Q: The target is a predicted NifX-family Fe-Mo cluster-binding protein from Campylobacterota, possibly just one domain, and the binder is an antibody Fv.

Target: MRVVYPTDENMGYLSRRGAHFGKAKFYTIIILEDGKIVDVDVIENPGHSSGACANAVSNIMALNPDALVVSGIGGSPAAKFAEAGLDVYYDPESPTVEKSIEKLLKNELKNISGQGTCSAH

Starting design: VH: QVQLVQSGAEVKKPGASVKVSCETSGYTSTTDNSSWVRQAPGHGLEWMGWINPNAGETNYAQKLQGRVTMTTDTSTSTAYMELRSLRSDDTAVYYCARGEPLRYTADYWGQGTLVTVSS VL: DIQMTQSPSSVSASVGDRVTITCRASQGIRHRRAWFQHKPGKAPKLLIYAASTLQSGVPSRFSGSGSGTDFTLTISSLQPEDFATYYCQQYFGQRLTFGQGTRLEIK

This is the structural model for those sequences.
């Protein structure tokens, strides 16, 4: 199982999470087996230097993800991920991938299912 | 050693409601999603919905929207499915099932509960 | 919702036969697909998930293959306990769906 985190650092699961999923410097890919981290990949975000949030959906889907965890996401990209069948989880609080993945594995994060996070929260 | 034990068979009249329970024993499973699947006589398996016990979110089959409510009680490791405004075509065996939080496909199943809706 | 169409609706076979059941999804579903075995009076049993991963305790004569919208369940050498109804399932979308089932009967 492949879980993608937008991150501002190349520090594996210790990386600080990016505030904006499309503008983060890196995508950190957590590889899970039986609820355990078995590998971590870090990829530079090709859209970071281009500033193109429009390409973020295709760039993330090219990583062959099972899930994406975001600190925030707009309604248009959230809908596009839902159309692509990607589970998108919302974590506005965890500062690092490590803290966020603990919550994810405890089923404590909401699957936002195509809804943006800019409303009321 | 994980075991899902469902409540017993029920006979209901059209327009009534039914609430089926599903208790997990053995392994602590308070983090897994609970899902419900039914099979009417002569028909295939029909997915009804799932519930996340910790985040509290639900997803229901489109045809059941407004008639079904899924809940959990984590202190008793029990999931519930309530189906309202029963019709004769709701006669089925109802299964609870459990799966890992991130996979959504179920690997442990209850024994099934027969619900008969007849006048 | 994503429709899952199984073929054939039933098959007659003998012990030792190779059996193939196919499933077509109404759109691409990537690896988010599973196969279940269901016998009368029993709960459904997960055989294969994530396209081709065998569930723990499932015999290796069961295998899953295919990609995109078309995929198959193969039983390489049919055993007496394999006579059952088989269902494909997608869990790609938010709402899960099963195929209509394929009944495997003794010839």
């Amino acid at each position: 199982m492949r879980v993608v985190y937008p991150t501002d650092e190349n520090m594996g699961y210790l990386s600080r999470r990016g505030a904006h999923f499309g503008k983060a410097k890196f995508y950190t890919i957590i590889i899970l087996e039986d609820g355990k981290i078995v590998d971590v990949d870090v990829i530079e975000n090709p859209g970071h230097s281009s500033g193109a949030c429009a390409n973020a959906v295709s760039n993330i889907m090219a990583l062959n993800p099972d899930a994406l965890v975001v600190s925030g996401i707009g309604g248009s990209p959230a809908a596009k991920f839902a159309e692509a069948g990607l589970d998108v989880y919302y974590d506005p609080e965890s500062p690092t991938v490590e803290k966020s993945i603990e919550k994810l594995l405890k089923n404590e994060l909401k699957n936002i299912s195509g809804q943006g996070t800019c409303s009321a929260h | 050693q994980v075991q899902l034990v469902q409540s017993g068979a029920e006979v209901k009249k059209p327009g009534a409601s039914v609430k089926v329970s599903c208790e997990t024993s053995g392994y602590t499973s308070t983090t897994d999603n609970s899902s419900w699947v039914r099979q009417a006589p002569g028909h295939g398996l029909e997915w009804m919905g799932w519930i996340n016990p910790n985040a509290g979110e639900t997803n229901y089959a489109q045809k059941l929207q407004g008639r079904v409510t899924m809940t959990t009680d984590t202190s008793t490791s029990t999931a519930y499915m309530e189906l309202r405004s029963l019709r004769s075509d709701d006669t089925a065996v109802y299964y609870c099932a459990r799966g890992e939080p991130l996979r959504y496909t179920a690997d442990y199943w209850g024994q099934g509960t027969l619900v008969t809706v007849s006048s | 919702d994503i429709q899952m169409t199984q073929s054939p609706s039933s098959v007659s076979a003998s012990v030792g036969d190779r059996v193939t059941i196919t499933c077509r999804a109404s759109q691409g579903i990537r690896h988010r697909r599973a196969w279940f075995q269901h016998k009368p009076g029993k709960a459904p049993k997960l055989l294969i998930y994530a396209a081709s991963t065998l569930q723990s305790g499932v015999p290796s004569r069961f295998s899953g293959s295919g990609s995109g919208t078309d995929f198959t369940l193969t039983i390489s050498s049919l055993q007496p306990e394999d006579f059952a109804t088989y269902y494909c399932q997608q869990y790609f979308g938010q709402r899960l769906t099963f195929g209509q089932g394929t009944r495997l009967e003794i010839k």

How does the design sit?

A: Structures and outcomes here are all computed, not measured. Numbering runs sequentially along each chain; binder residues are marked VH or VL, and unmarked ones are the target's.

CDR-H1 and CDR-H2 follow the target from Lys106 to Asn111, with VH Asn33 and Asn52 hydrogen bonding to Asn107. In CDR-H3, VH Leu102 rests against Met1, Tyr89 and Leu104. CDR-L1 faces the acidic Asp66 and Asp87, while CDR-L3 covers Ala84, Gly85 and Ser113. This design is the first parent.

Q: How does a mutant with VH N52Y and VL F92H bind compared with the parent?

A: Far more weakly, the model predicts, and it finds no reliable pose. Tyrosine may be too bulky to copy VH Asn52's hydrogen bonds to Asn107, and histidine is a more polar cover for Ala84 and Gly85 than VL Phe92.

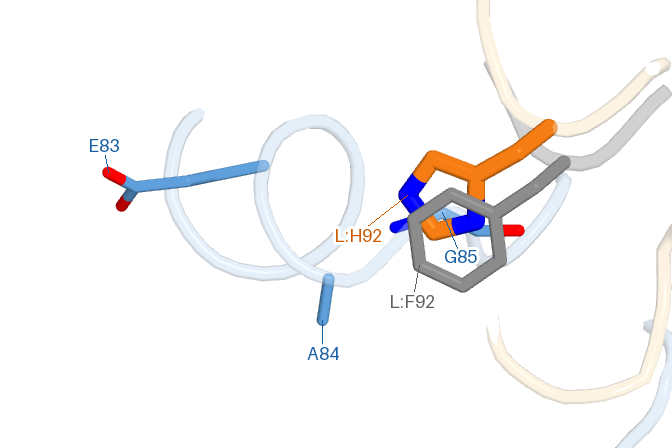
VL F92H beside Glu83, Ala84 and Gly85, with the old side chain gray, the new one orange and target residues blue. Only one of the repeated predictions is pictured each time, with dashes for its possible hydrogen bonds; the text goes by what most predictions agree on, which may be fewer bonds.

Q: Would VL R30Y with VL R32K be a gain or a loss?

A: A predicted loss, with the placement uncertain. VL Arg30 hydrogen bonds to the Pro65 backbone, and VL Arg32 holds both the Asp66 backbone and the Asp87 side chain. Lysine keeps the charge but may not span both partners.

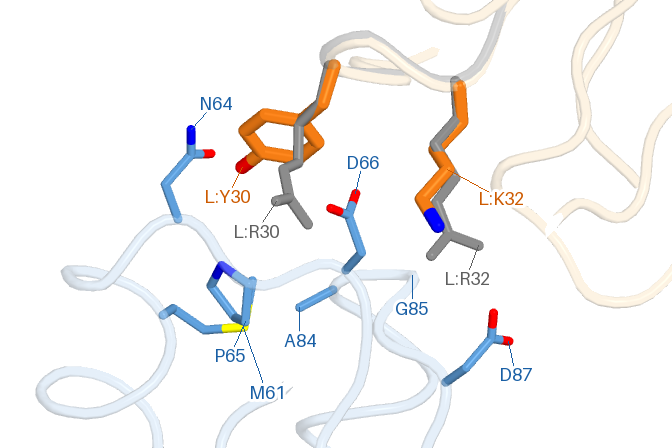
VL R30Y and R32K laid onto the parent's pose, near Pro65, Asp66 and Asp87.

Q: Is binding impaired by VH T31Q with VL R30Y and R32L?

A: Yes, severely, according to the prediction, which settles on no pose. VH Thr31 normally lies against Lys106. The likelier cost is removing two positive charges beside the target's aspartates, since leucine cannot form a salt bridge.

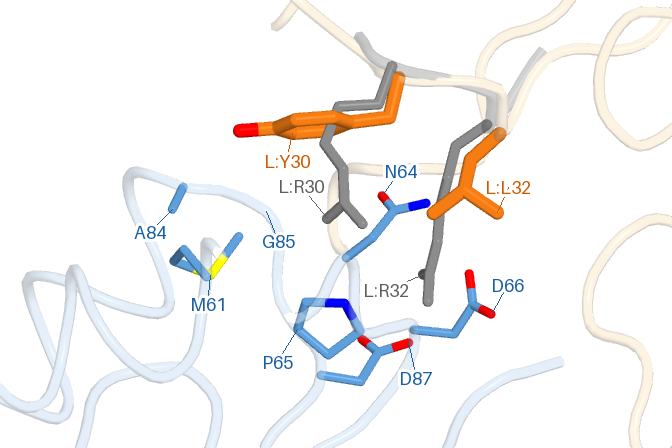
VL R30Y and R32L laid onto the parent's pose, near Pro65, Asp66 and Asp87.

Q: Do VH A55E and L102P make the association less stable?

A: Yes, much less stable in the model, and no convincing arrangement emerges. Glutamate brings charge to a small contact with Lys110. Proline shortens the side chain reaching Met1, Tyr89 and Leu104, and could distort CDR-H3.

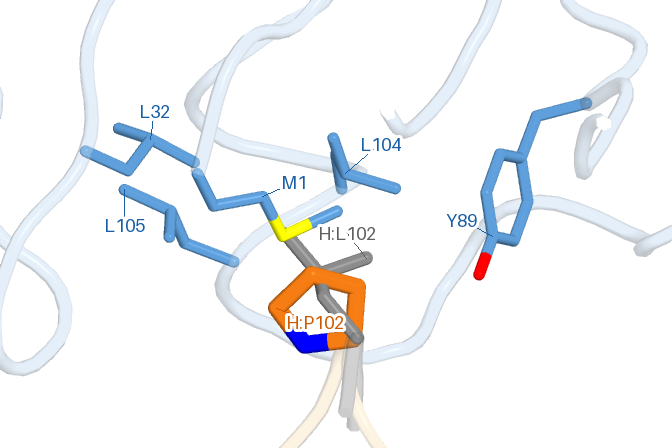
VH L102P facing Met1, Tyr89 and Leu104.

Q: With VH T31Y and Y104R, is the binder stronger or weaker?

A: Stronger, as predicted, so this becomes the parent. VH Tyr31 keeps threonine's contact with Lys106 and backbone hydrogen bond to Asn107. VH Arg104 trades tyrosine's hydrogen bonds with Tyr89 and Asn111 for a salt bridge to Asp87, and VH Ala55 gains a backbone bond to Asn107. The charge pairing plausibly helps, though neither substitution is seen alone.

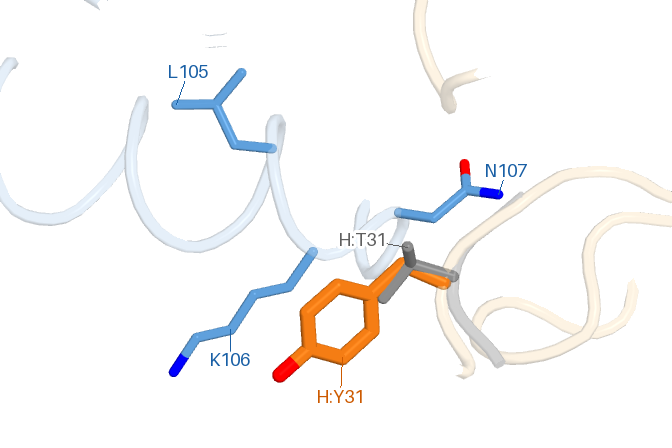
VH T31Y beside Leu105, Lys106 and Asn107.

Q: Imagine the parent with VH Y31S, A55I and L102G. How would its affinity compare?

A: Its expected affinity is far lower. Serine loses the Lys106 contact, and glycine leaves Leu104 and only grazes Met1 and Tyr89, probably opening a hydrophobic gap. Isoleucine reaches Glu108 but loses the backbone bond to Asn107, and VH Glu57 lets go of Asn111.

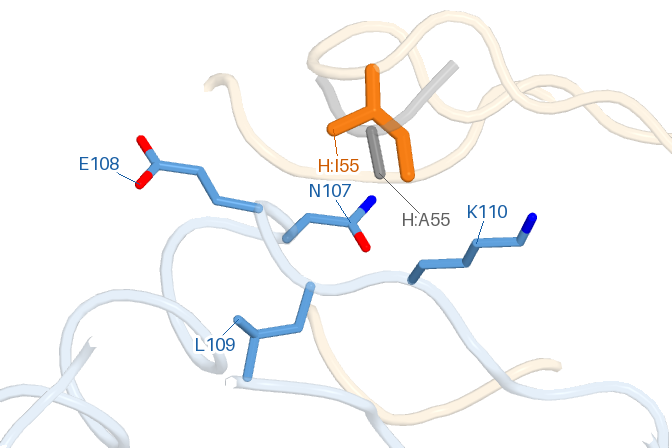
VH A55I along Asn107, Glu108 and Lys110.

Q: How does the mutant with VH Y31H and N33K compare?

A: It is predicted to bind much more weakly, without a dependable pose. Histidine offers Lys106 a smaller ring, and lysine is probably too long to reproduce VH Asn33's hydrogen bond to Asn107.

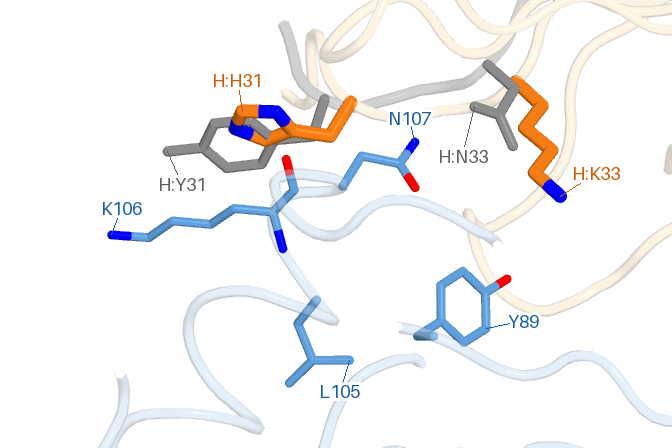
VH Y31H and N33K near Lys106 and Asn107.

Q: Are VH N33R, VH N54K and VL R30Y together a gain or a loss?

A: A large computed loss, with the pose unresolved. The replaced residues hydrogen bond to Asn107 and the backbones of Lys106 and Pro65. Long cations presumably fit poorly where short amides sit, near an already positive Lys106.

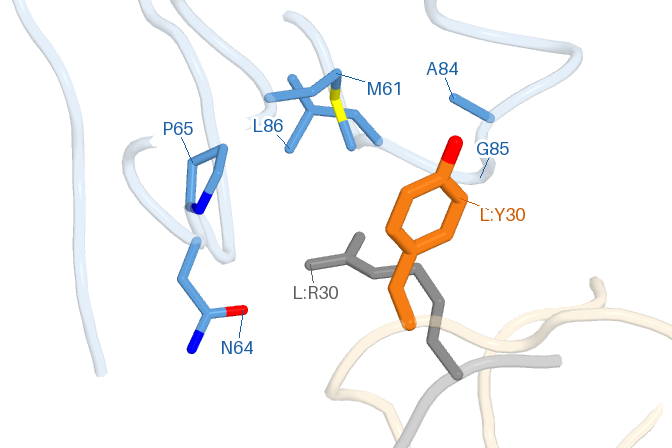
VL R30Y near Met61, Asn64 and Pro65.

Q: Is binding impaired by VH A55R and VL Q94H?

A: Yes, the model has it impaired. VL His94 extends from Ser113 to Gly114 and Gln115, and VH Arg55 stretches along Glu108 to Lys110. But position 55 loses its backbone bond to Asn107, VH Asn54 leaves Glu108, and VH Glu57 leaves Asn111. The new contacts apparently fail to repay this disturbance of CDR-H2.

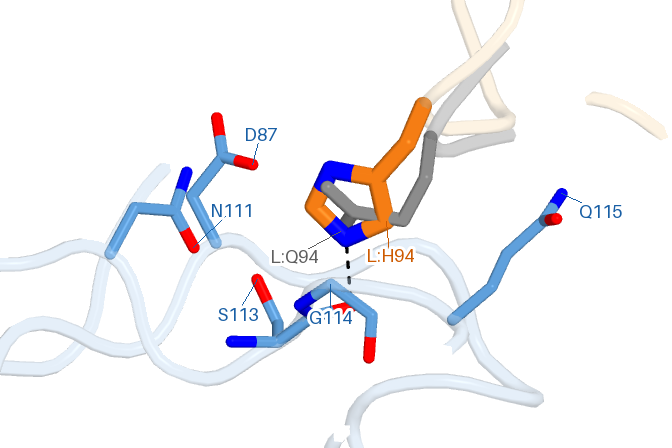
VL Q94H beside Ser113, Gly114 and Gln115.

Q: Do VH P53S and VL F92D destabilize the association?

A: Yes, greatly, in a prediction that cannot place the mutant with confidence. VH Pro53 only brushes Asn107 but may hold its loop in shape. Aspartate replaces the ring covering Glu83, Ala84 and Gly85, and could repel Glu83.

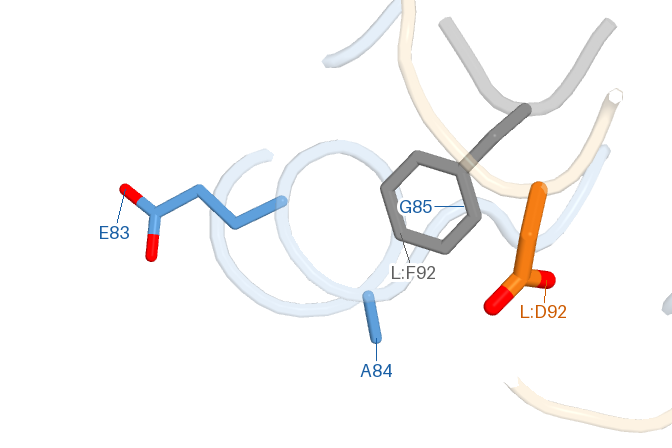
VL F92D facing Glu83, Ala84 and Gly85.

Q: Do VH A55V, VL R32L and VL F92S make a stronger or weaker binder?

A: A weaker one, by prediction. Valine touches Glu108 instead of Asn107 and Lys110. Leucine exchanges the bonds to Asp66 and Asp87 for contact with Gly85, and serine hardly reaches Ala84 and Gly85. VL Arg30 finds Met61 and the Ala84 backbone, seemingly too little compensation.

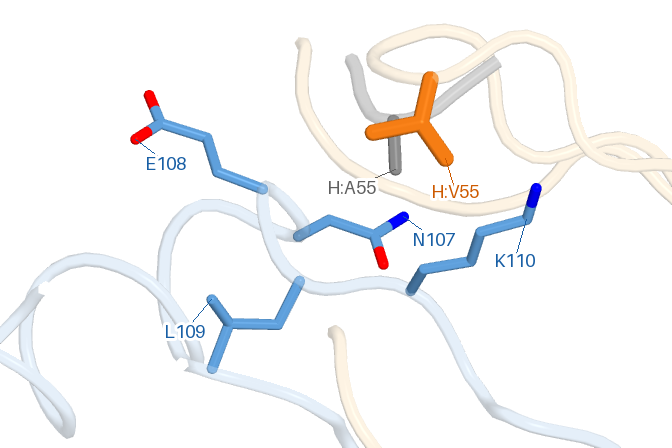
VH A55V near Asn107, Glu108 and Lys110.

Q: Suppose only VH N33F and N54I differ from the parent. What happens to affinity?

A: Modelled affinity drops sharply. Both new side chains touch Asn107, but the hydrogen bonds to Asn107 and the Lys106 backbone disappear, as does VH Ala55's backbone bond. Nonpolar contact seems a poor replacement around these polar groups.

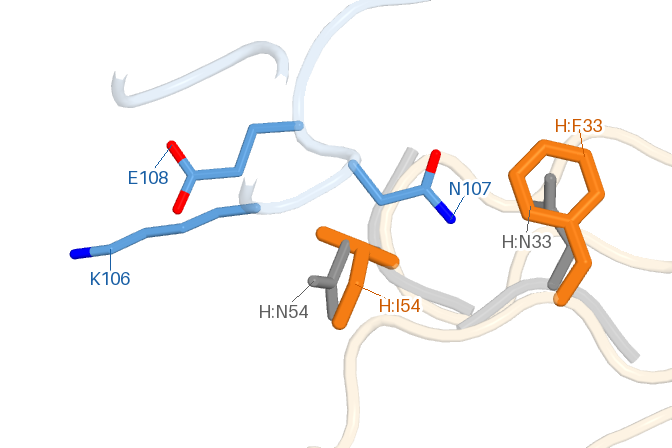
VH N33F and N54I around Lys106, Asn107 and Glu108.

Q: How does a mutant carrying VH P101T and VL R30Q bind?

A: Far more weakly than the parent, in the calculation. Threonine still touches Asn107, though it may loosen CDR-H3. Glutamine loses arginine's charge and its bond to the Pro65 backbone, merely skimming Ala84.

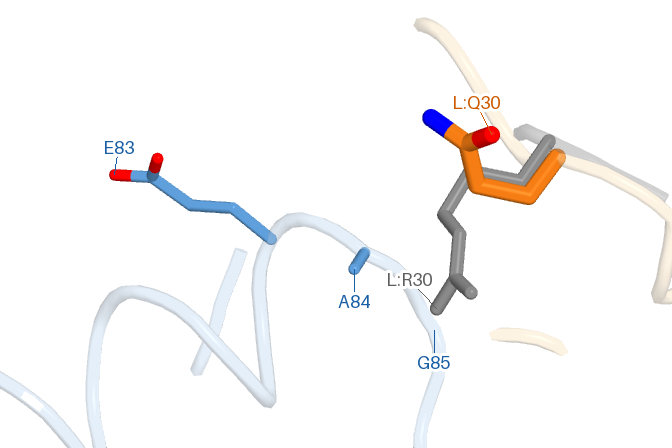
VL R30Q near Glu83, Ala84 and Gly85, with the parent laid onto the mutant's pose.

Q: Would VH S29F, D32Y and R104K be a gain or a loss?

A: A predicted gain, and all three carry forward. VH Lys104 keeps the Asp87 salt bridge, while VH Phe29 has no lasting target contact and VH Tyr32, like the aspartate, scarcely meets Asn107. VH Pro101 gains a backbone hydrogen bond to Tyr89 and VH Asn54 now touches Asn107, but VH Tyr31 and Ala55 lose their backbone bonds to Asn107. These contacts do not clearly explain the gain; the aromatics might support CDR-H1's shape.

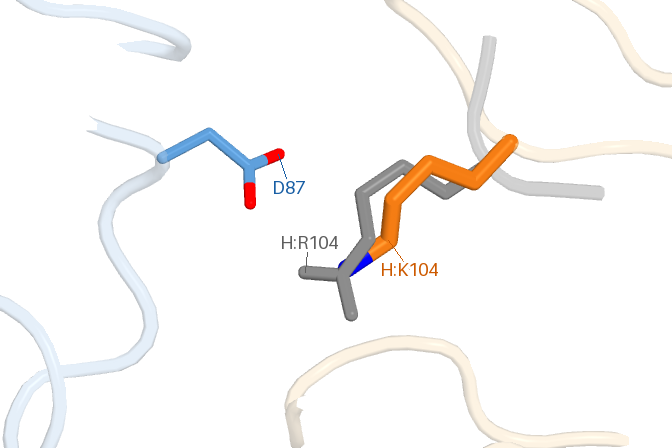
VH R104K beside Asp87.

Q: Is binding impaired by VH N52E with VL F92L and Q94Y?

A: Yes, heavily, the model suggests. Glutamate loses both hydrogen bonds to Asn107, and VH Asn54 shifts from the Lys106 backbone to that of Asn107. Leucine retains Gly85 but not Ala84. Tyrosine adds Ala82 and a bond to the Gly114 backbone, apparently outweighed by those losses.

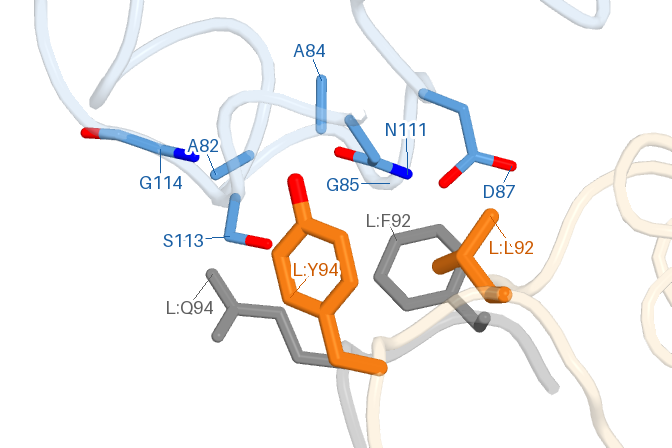
VL F92L and Q94Y near Ala82, Gly85, Ser113 and Gly114.

Q: Do VH N52D and VL R32E make the complex less stable?

A: Yes, predicted stability falls steeply, and no pose is trustworthy. Aspartate matches asparagine's size but lacks its hydrogen-bond donor for Asn107. Glutamate reverses the charge facing Asp66 and Asp87, likely causing repulsion.

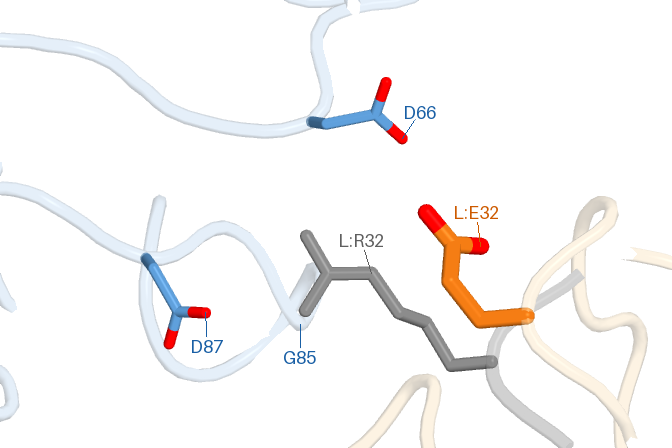
VL R32E near Asp66, Gly85 and Asp87.

Q: With VH A55I and E57Q, is the binder stronger or weaker?

A: Stronger in the model, and both are kept. Isoleucine adds Glu108 to alanine's Lys110 contact. Glutamine preserves glutamate's contacts with Lys110 and Asn111, including the backbone hydrogen bond, and removing the charge may suit a position near Glu108. A55I also appears in the much poorer mutant with VH Y31S and L102G, so its own contribution is uncertain.

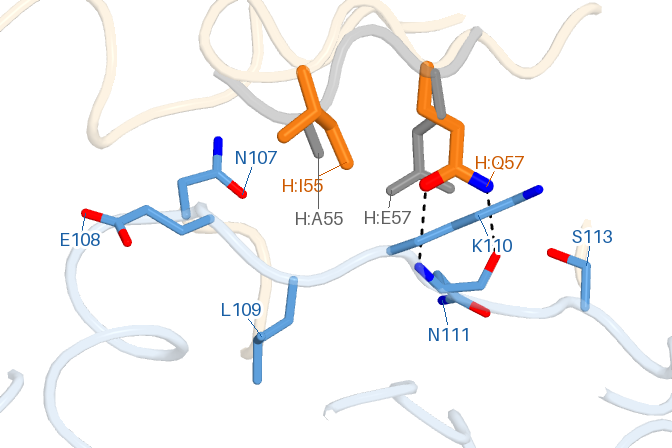
VH A55I and E57Q along Glu108, Lys110 and Asn111.

Q: Which design is best overall?

A: That last mutant, predicted to bind far better than the start, with a confident interface. It carries VH S29F, T31Y, D32Y, A55I, E57Q and Y104K, with VL unchanged.

Final design: VH: QVQLVQSGAEVKKPGASVKVSCETSGYTFTYYNSSWVRQAPGHGLEWMGWINPNIGQTNYAQKLQGRVTMTTDTSTSTAYMELRSLRSDDTAVYYCARGEPLRKTADYWGQGTLVTVSS VL: DIQMTQSPSSVSASVGDRVTITCRASQGIRHRRAWFQHKPGKAPKLLIYAASTLQSGVPSRFSGSGSGTDFTLTISSLQPEDFATYYCQQYFGQRLTFGQGTRLEIK

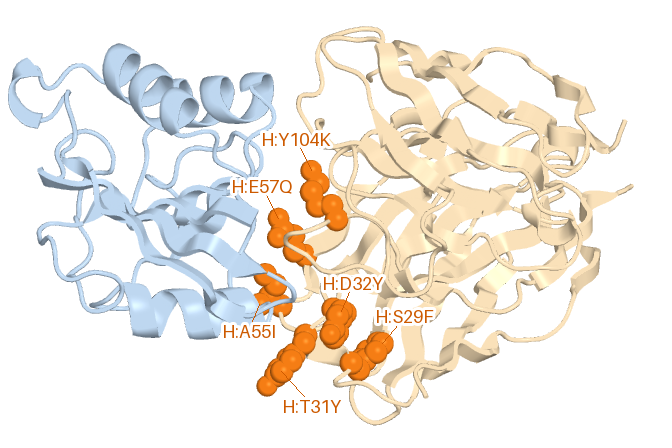
The final complex, with the target pale blue, the binder pale orange and side chains differing from the start as orange spheres.

Q: What does this target want from a binder?

A: Every mutant combines substitutions, so single positions are inferred. The predictions favor asparagines at VH 33, 52 and 54, hydrogen bonding to Asn107 and the Lys106 backbone. They favor positive charge toward Asp66 and Asp87, from VL Arg30, VL Arg32 and lysine or arginine at VH 104. Hydrophobic bulk suits VH Leu102 against Tyr89 and Leu104, and VL Phe92 over Ala84 and Gly85. VH Tyr31 fits against Lys106, and VH Ile55 with Gln57 along Glu108 to Asn111.

They disfavor charged or nonpolar replacements for the three asparagines, neutral or acidic replacements for the VL arginines, shrinking VH Leu102 or VL Phe92, and replacing VH Pro53 or Pro101.